# Designing an antibody Fv against a CopC domain

The target is a CopC domain-containing protein from Pseudomonadota, and the sequence used may represent just one domain. The site spans strands and neighbouring loops that mix charged and hydrophobic side chains.

Target sequence: MPTNRTLLTISAVAAALLAGTAAQAHSKLVASTPAANATVAAPARLELRYDEKLSPKSRVELFMTAAPGKAAGSPMPIGVATTLGGDARTLITKPQKPLARGSYLIAWHAIATDGDRTDGTVRFVVR

Starting Fv, with heavy (VH) and light (VL) variable domains: VH: EVQLVESGGGLVQPGGSLRLSCAASGFTLSSYSMNWVRQAPGKGLEWVANIKKSDGLAYYVDSVRGRFTISRDNAKNSLYLQMNSLRAEDTAVYYCARLISYYSSSSDTLRSYWGQGTLVTVSS VL: DIQMTQSPSTLSASVGDRVTITCRASQSIDDELAWYQQKPRKAPKLLIYKADTLQSGVPSRFSGSGSGTEFTLTISSLQPDDFATYYCQQQFPTLWTFGGGTKVEIK

In silico complex, binder last:
Amino acid sequence: MPTNRTLLTISAVAAALLAGTAAQAHSKLVASTPAANATVAAPARLELRYDEKLSPKSRVELFMTAAPGKAAGSPMPIGVATTLGGDARTLITKPQKPLARGSYLIAWHAIATDGDRTDGTVRFVVR
Amino acid sequence: EVQLVESGGGLVQPGGSLRLSCAASGFTLSSYSMNWVRQAPGKGLEWVANIKKSDGLAYYVDSVRGRFTISRDNAKNSLYLQMNSLRAEDTAVYYCARLISYYSSSSDTLRSYWGQGTLVTVSS
Amino acid sequence: DIQMTQSPSTLSASVGDRVTITCRASQSIDDELAWYQQKPRKAPKLLIYKADTLQSGVPSRFSGSGSGTEFTLTISSLQPDDFATYYCQQQFPTLWTFGGGTKVEIK
């Protein structure tokens, strides 16, 4: 039974790690799919949800940082396309080709409706 | 006063290695994204690599990925470029640069600082 | 990733001429474009950032415009100090690129 408590803790920790500050007028990432540091089957899309509405000028980049069983190396860019979800708070990013097994870095660039830009990252592993 | 001073350039044979250094003064190097930019003789500027403040990771132009490594030593306030498996087309003046960034509350990020450059010649 | 096409590669002009240099991006970079001036054997000098904002200490005869994919640098009345090579640079995604440069020569 202890594994179920560990999984809940991982989900709660991912949400806590994404807490930002509204006082700095910066967009804060509140949830991601895949969750930060998760190991997942190859996702067909990535979802990043923020605490405020975003401009469609927001961008998401994806990099492979390590092949399976290898140490992390220089990030290699992966082709993606990003759209803004219907709530205007979610960046939906689709890889142009299915993701291979390996370690990945999401580099996100959120632009708020007032033009303020915030950058951040999310790491995950494809098994 | 912000200064960047490159060193370590020279003549090297193809397949050889060379390490460039950039000593920074007037600012804390680890607080900024740092870049290497090169210029082949008679040619234009080419961005080569950076190390990003936001994630601490190194990014490279395709032609050098796997051969060059950008790094920094915070204790020495210095930036490095390790260049391995050098080719004739790597012949250039290499600049260390702190380029402009719009995404900080500090107005200091709205300035560009470049070193004088160091020449690397890859020739038999 | 994003390619910057700069034109013309060379232009000849006289002191007092109005000079216009163009830069085109292979995809939208919004306004994340900078212009640099470089003189022989010198490091580049930033002139304009965010497509249209003049860097402190740059003469007002320099101006920039554009957004999306098409950008221009204009020198309203060319001075002897302005004979140099000019580069555009995009900064929007993580991997940055320069244009090929425009050499401005004395006619």

Numbering is sequential along each chain. All structures and binding outcomes here are computed, not measured.

Initially, the binder's CDR-H2 and adjoining framework lie against target Phe63, Ser74 to Met76, Leu105 and Thr121. CDR-L3 meets target Arg59, Glu61, Phe63 and Pro77, while CDR-L1 and CDR-H3 reach Lys57 or Arg117. Each design is compared with the working design, the best found so far.

## Asparagine in place of VH Asp55, arginine in place of VH Tyr103, isoleucine in place of VL Phe92

How do these substitutions affect the bound state?

Result: It is predicted to be destabilised, so they are dropped.

VH Asp55 rests on target Thr121, VH Tyr103 hydrogen-bonds to target Arg117, and VL Phe92 lies against target Arg59. The variant has no reliable pose. An arginine facing Arg117 may be repelled, but the three effects cannot be separated.

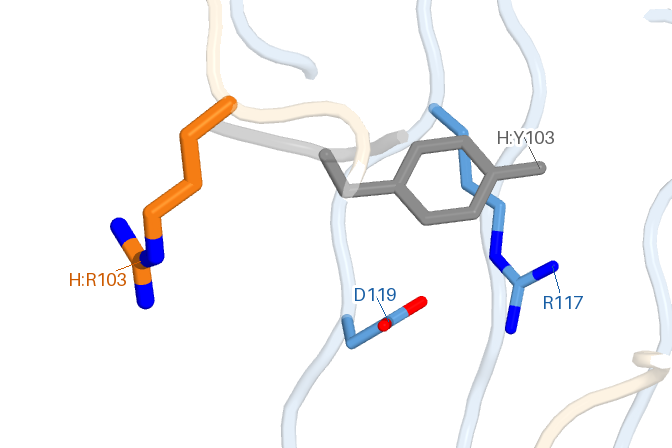
Arginine (orange) in place of VH Tyr103 (gray), laid onto the earlier pose, with target Arg117 and Asp119 (blue). These views use one predicted model apiece and draw its polar contacts as dashes; the text goes by what most predictions agree on, which may be fewer bonds.

## Leucine in place of VH Ala58

How does this variant compare with the working design in affinity?

Result: Its predicted affinity falls short, and alanine stays.

This CDR-H2 alanine only grazes target Ser74 and Pro75. With leucine, the binder cannot be placed confidently. Extra bulk might disturb the loop, though such light contacts settle little.

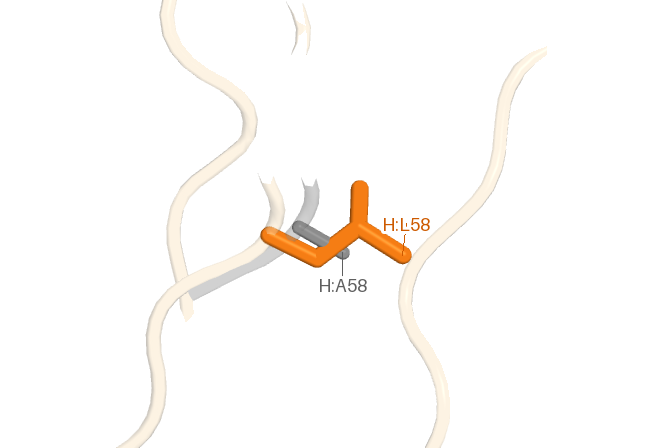
Leucine in place of VH Ala58, with no target residue close enough to draw.

## Leucine in place of VH Tyr59

If we swap in leucine, does the binder hold on any differently?

Result: Yes, it is predicted to lose hold, and tyrosine stays.

The tyrosine, also in CDR-H2, lies against target Phe63 and Pro75. Leucine leaves the pose uncertain, perhaps because it lacks a flat ring to cover them.

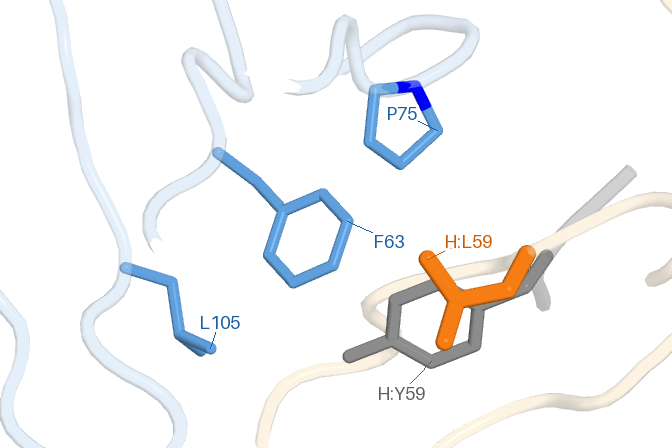
Leucine in place of VH Tyr59, with target Phe63, Pro75 and Leu105.

## Tryptophan in place of VH Tyr102

What is tryptophan likely to do to binding?

Result: Enhance it, by prediction. This becomes the working design.

Neither ring makes a lasting target contact from this CDR-H3 position, so contacts do not explain the gain.

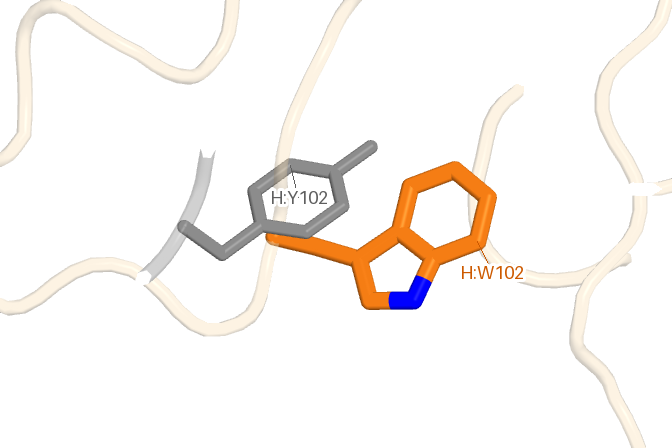
Tryptophan in place of VH Tyr102, with no target residue near enough to show.

## Tyrosine in place of VL Asp30

Does this variant hold the target more tightly?

Result: Seemingly not. Its modelled grip loosens, and aspartate stays.

In CDR-L1, Asp30 now just brushes target Lys57 and Arg59. Tyrosine yields no dependable pose. Negative charge may suit these basic neighbours even without close contact.

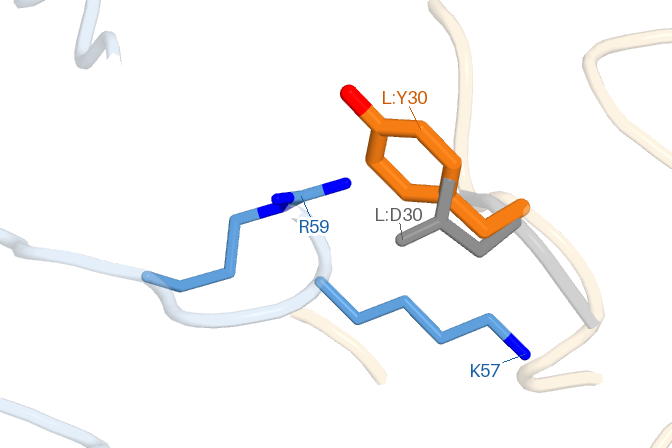
Tyrosine in place of VL Asp30, laid onto the earlier pose, with target Lys57 and Arg59.

## Isoleucine in place of VL Thr94

Does this variant still hold on as well as before?

Result: No, its predicted hold is far weaker, and threonine stays.

This CDR-L3 threonine hydrogen-bonds to target Glu61 through both backbone and side chain, and touches Phe63. The variant finds no convincing pose. Isoleucine has no hydroxyl, which probably deprives Glu61 of a polar partner.

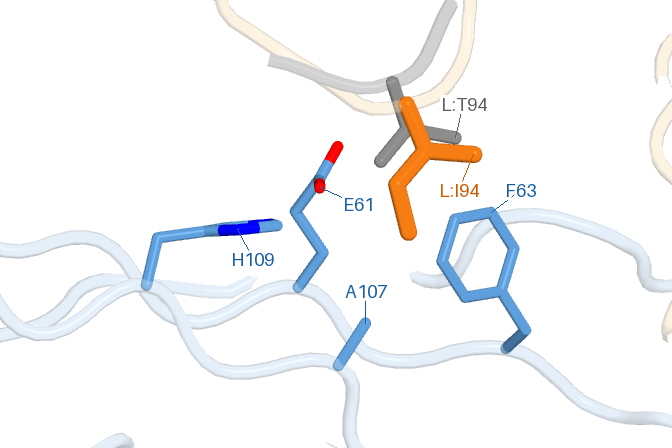
Isoleucine in place of VL Thr94, with target Glu61, Phe63, Ala107 and His109.

## Serine in place of VL Leu95

How would you characterise serine's impact on the bound state?

Result: The modelled complex is greatly destabilised, so leucine stays.

Leu95, next along CDR-L3, sits against target Pro77. With serine, the placement becomes unreliable. A small polar side chain presumably cannot supply that hydrophobic cover.

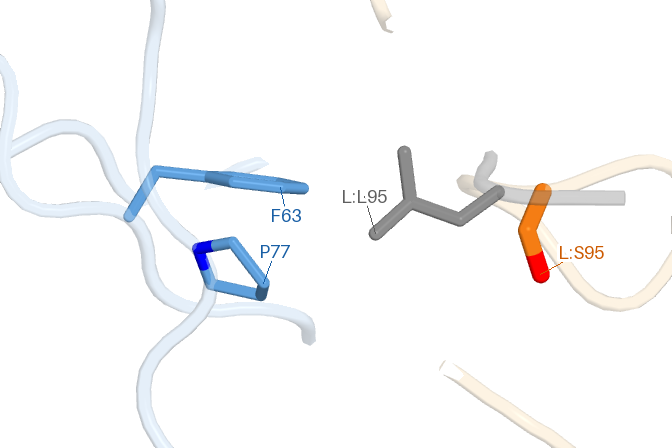
Serine in place of VL Leu95, laid onto the earlier pose, with target Phe63 and Pro77.

## Valine in place of VH Leu57

How does this variant's affinity compare with the working design's?

Result: It is predicted to outperform it, and valine is carried forward.

Both side chains reach target Leu105 from CDR-H2. With valine, VH Arg65 gains a hydrogen bond to the backbone of target Pro75, and VL Thr94 gains one to target His109. The shorter side chain may let the binder settle more snugly.

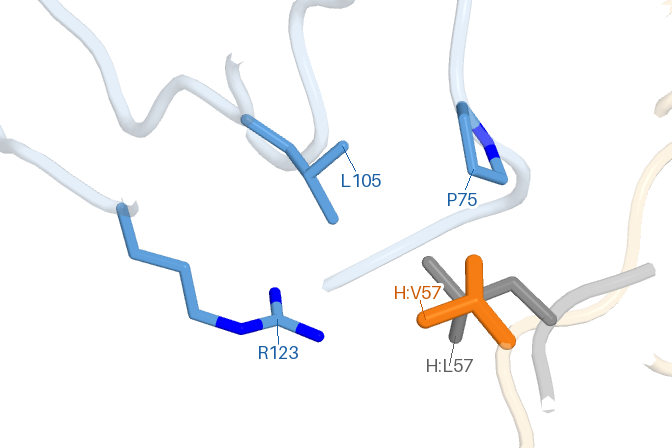
Valine in place of VH Leu57, with target Pro75, Leu105 and Arg123.

## Isoleucine in place of VH Tyr103, lysine in place of VH Ser105, tyrosine in place of VL Phe92

With these swapped in, does the binder hold on differently?

Result: Yes, it is predicted to lose much of its hold. None is kept.

Neither CDR-H3 residue has a steady target contact in the working design, while VL Phe92 lies on target Arg59. No trustworthy pose emerges, and no single substitution can be blamed.

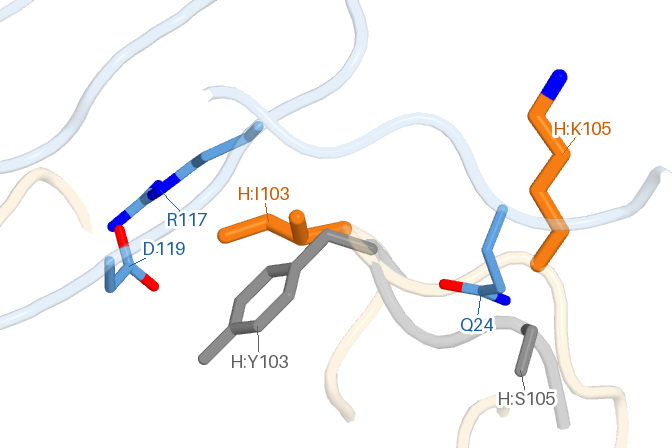
Isoleucine and lysine in place of VH Tyr103 and Ser105, laid onto the earlier pose, with target Gln24, Arg117 and Asp119.

## Arginine in place of VL Pro93

What is arginine likely to do to binding?

Result: Little, by prediction. The working design keeps proline.

In CDR-L3, proline rests on target Glu61 and His109, whereas arginine only skims Glu61. VL Phe92 gains a backbone hydrogen bond to target Arg59, and VL Leu95 regains target Pro77. Lost are VL Asp30's packing on target Lys57, VL Glu32's salt bridge to target Arg117, and VL Thr94's bond to His109. These changes may roughly cancel.

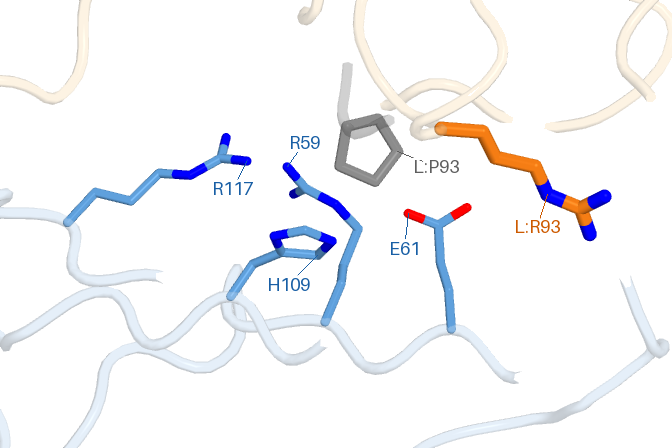
Arginine in place of VL Pro93, with target Arg59, Glu61, His109 and Arg117.

## Isoleucine in place of VH Tyr59, asparagine in place of VL Asp30, valine in place of VL Thr94

Does this design grip the target more tightly?

Result: Seemingly not. Its predicted grip loosens sharply, and all three are dropped.

The substitutions remove the ring against target Phe63 and Pro75, the charge paired with target Lys57, and the hydroxyl bonded to target Glu61 and His109. The pose becomes doubtful, and any of these losses could contribute.

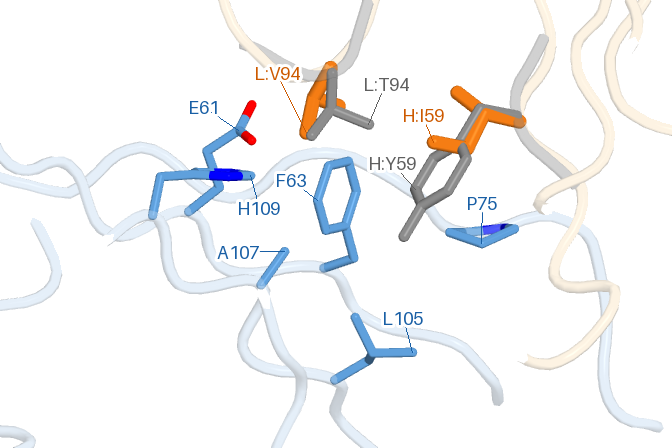
Valine in place of VL Thr94 and isoleucine in place of VH Tyr59, laid onto the earlier pose, with target Glu61, Phe63, Pro75, Leu105, Ala107 and His109.

## Serine in place of VH Asp55

Does this variant hold on as well as before?

Result: No, far less well in the prediction. Aspartate stays.

This CDR-H2 residue now scarcely meets target Thr121, yet serine leaves no credible pose. So slight a contact does not account for the loss.

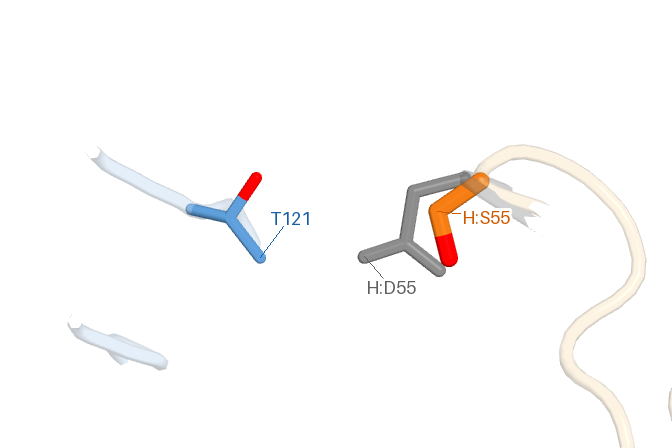
Serine in place of VH Asp55, laid onto the earlier pose, with target Thr121.

## Tryptophan in place of VH Tyr59, proline in place of VH Ser105, leucine in place of VL Glu32

What do these substitutions do to the bound state?

Result: They are predicted to destabilise it severely, and none is kept.

VH Tyr59 covers target Phe63 and Pro75, VL Glu32 forms a salt bridge with target Arg117, and VH Ser105 has no steady partner. The variant cannot be positioned reliably. A larger ring, a stiffer loop or the lost charge could each be responsible.

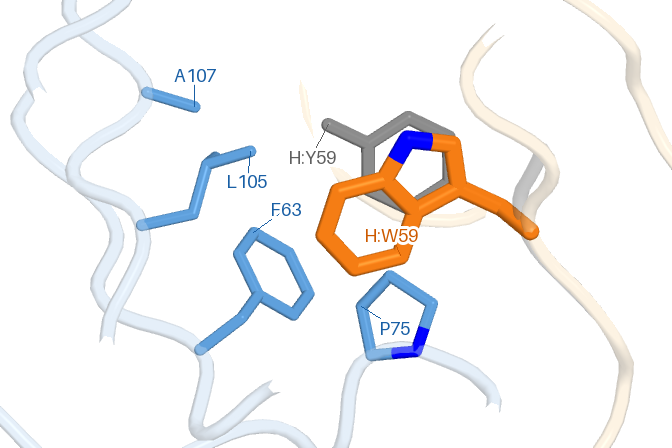
Tryptophan in place of VH Tyr59, laid onto the earlier pose, with target Phe63, Pro75, Leu105 and Ala107.

## Tyrosine in place of VH Ser105

How does this variant compare in affinity?

Result: It is predicted to fall far short, so serine stays.

Serine makes no lasting target contact, and tyrosine gives no clear pose. Contacts offer no explanation, though CDR-H3 may need serine here for its shape.

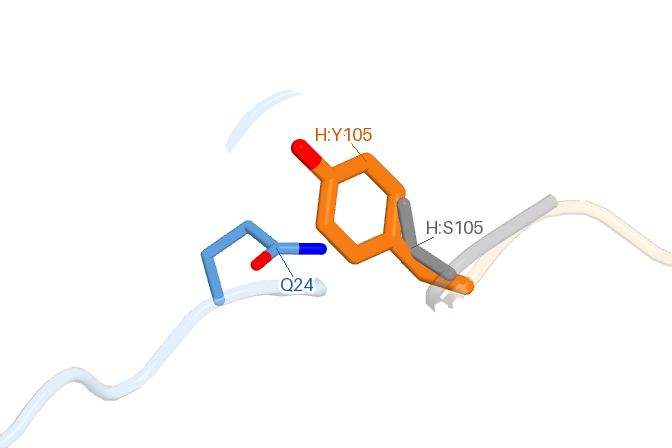
Tyrosine in place of VH Ser105, laid onto the earlier pose, with target Gln24.

## Phenylalanine in place of VH Tyr103, arginine in place of VL Pro93, leucine in place of VL Trp96

If we swap these in, does the binder hold on any differently?

Result: Yes, it is predicted to hold far better, and all three are carried forward.

The pose shifts. VH Phe103 nestles against target His109, Arg117 and Asp119, where tyrosine had no steady contact. VL Arg93 lies against target Glu61, and neither side chain at VL 96 keeps contact with the target.

VL Phe92 gains its backbone bond to target Arg59, and VL Leu95 meets target Pro77. However, VL Asp30 stops packing on target Lys57, VL Thr94 loses His109, and VL Lys50 comes near the like-charged Arg117.

Arginine alone changed little, and the new phenylalanine contacts are suggestive, but credit belongs to the combination.

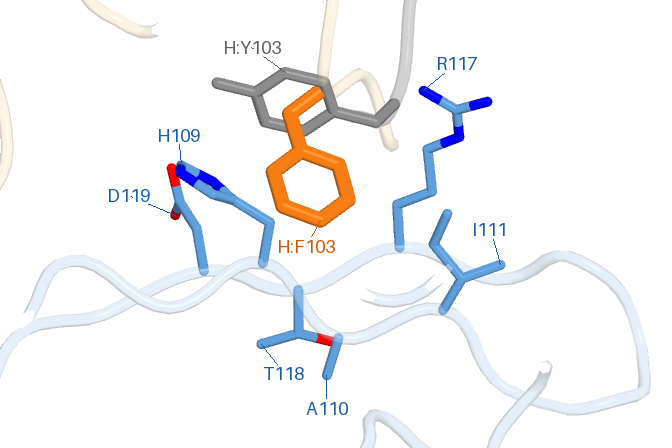
Phenylalanine in place of VH Tyr103, the old binder laid onto the new pose, with target His109, Ala110, Ile111, Arg117, Thr118 and Asp119.

## The resulting Fv

The best design overall carries VH Val57, Trp102 and Phe103 with VL Arg93 and Leu96. It is predicted to bind far better than the start, with moderate confidence in its interface.

Final sequence: VH: EVQLVESGGGLVQPGGSLRLSCAASGFTLSSYSMNWVRQAPGKGLEWVANIKKSDGVAYYVDSVRGRFTISRDNAKNSLYLQMNSLRAEDTAVYYCARLISWFSSSSDTLRSYWGQGTLVTVSS VL: DIQMTQSPSTLSASVGDRVTITCRASQSIDDELAWYQQKPRKAPKLLIYKADTLQSGVPSRFSGSGSGTEFTLTISSLQPDDFATYYCQQQFRTLLTFGGGTKVEIK

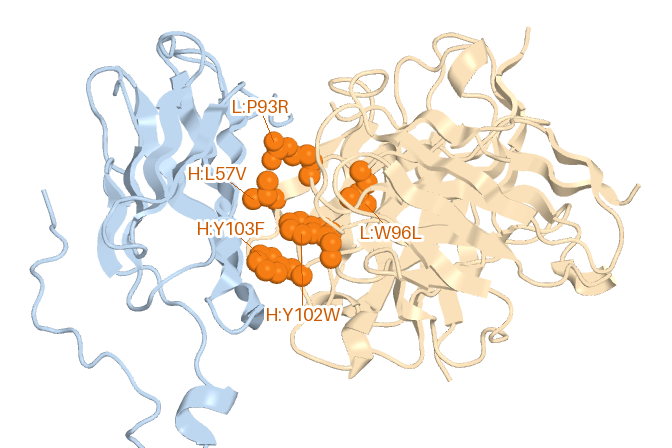
The final complex, target pale blue and binder pale orange, with side chains that differ from the start as orange spheres.

## What this target wants

The predictions favour tyrosine at VH 59 over target Phe63 and Pro75, compact valine at VH 57 against Leu105, and leucine at VL 95 on Pro77. Target Glu61 suits the hydrogen bonds of VL Thr94, and Thr121 accepts one from VH Asp55.

Target Arg117 gathers several partners in the final model: salt bridges from VL Asp31 and Glu32, a backbone bond from VH Trp102, and the ring of VH Phe103, which is favoured in combination with VL Arg93 and Leu96. Target Arg59 meets VL Phe92.

The predictions discourage hydrophobic replacements for VL Thr94, serine at VL 95 or VH 55, and leucine at VH 59. They also disfavour bulk at VH Ala58, VH Ser105 and VL Asp30, even where the original side chain makes little contact.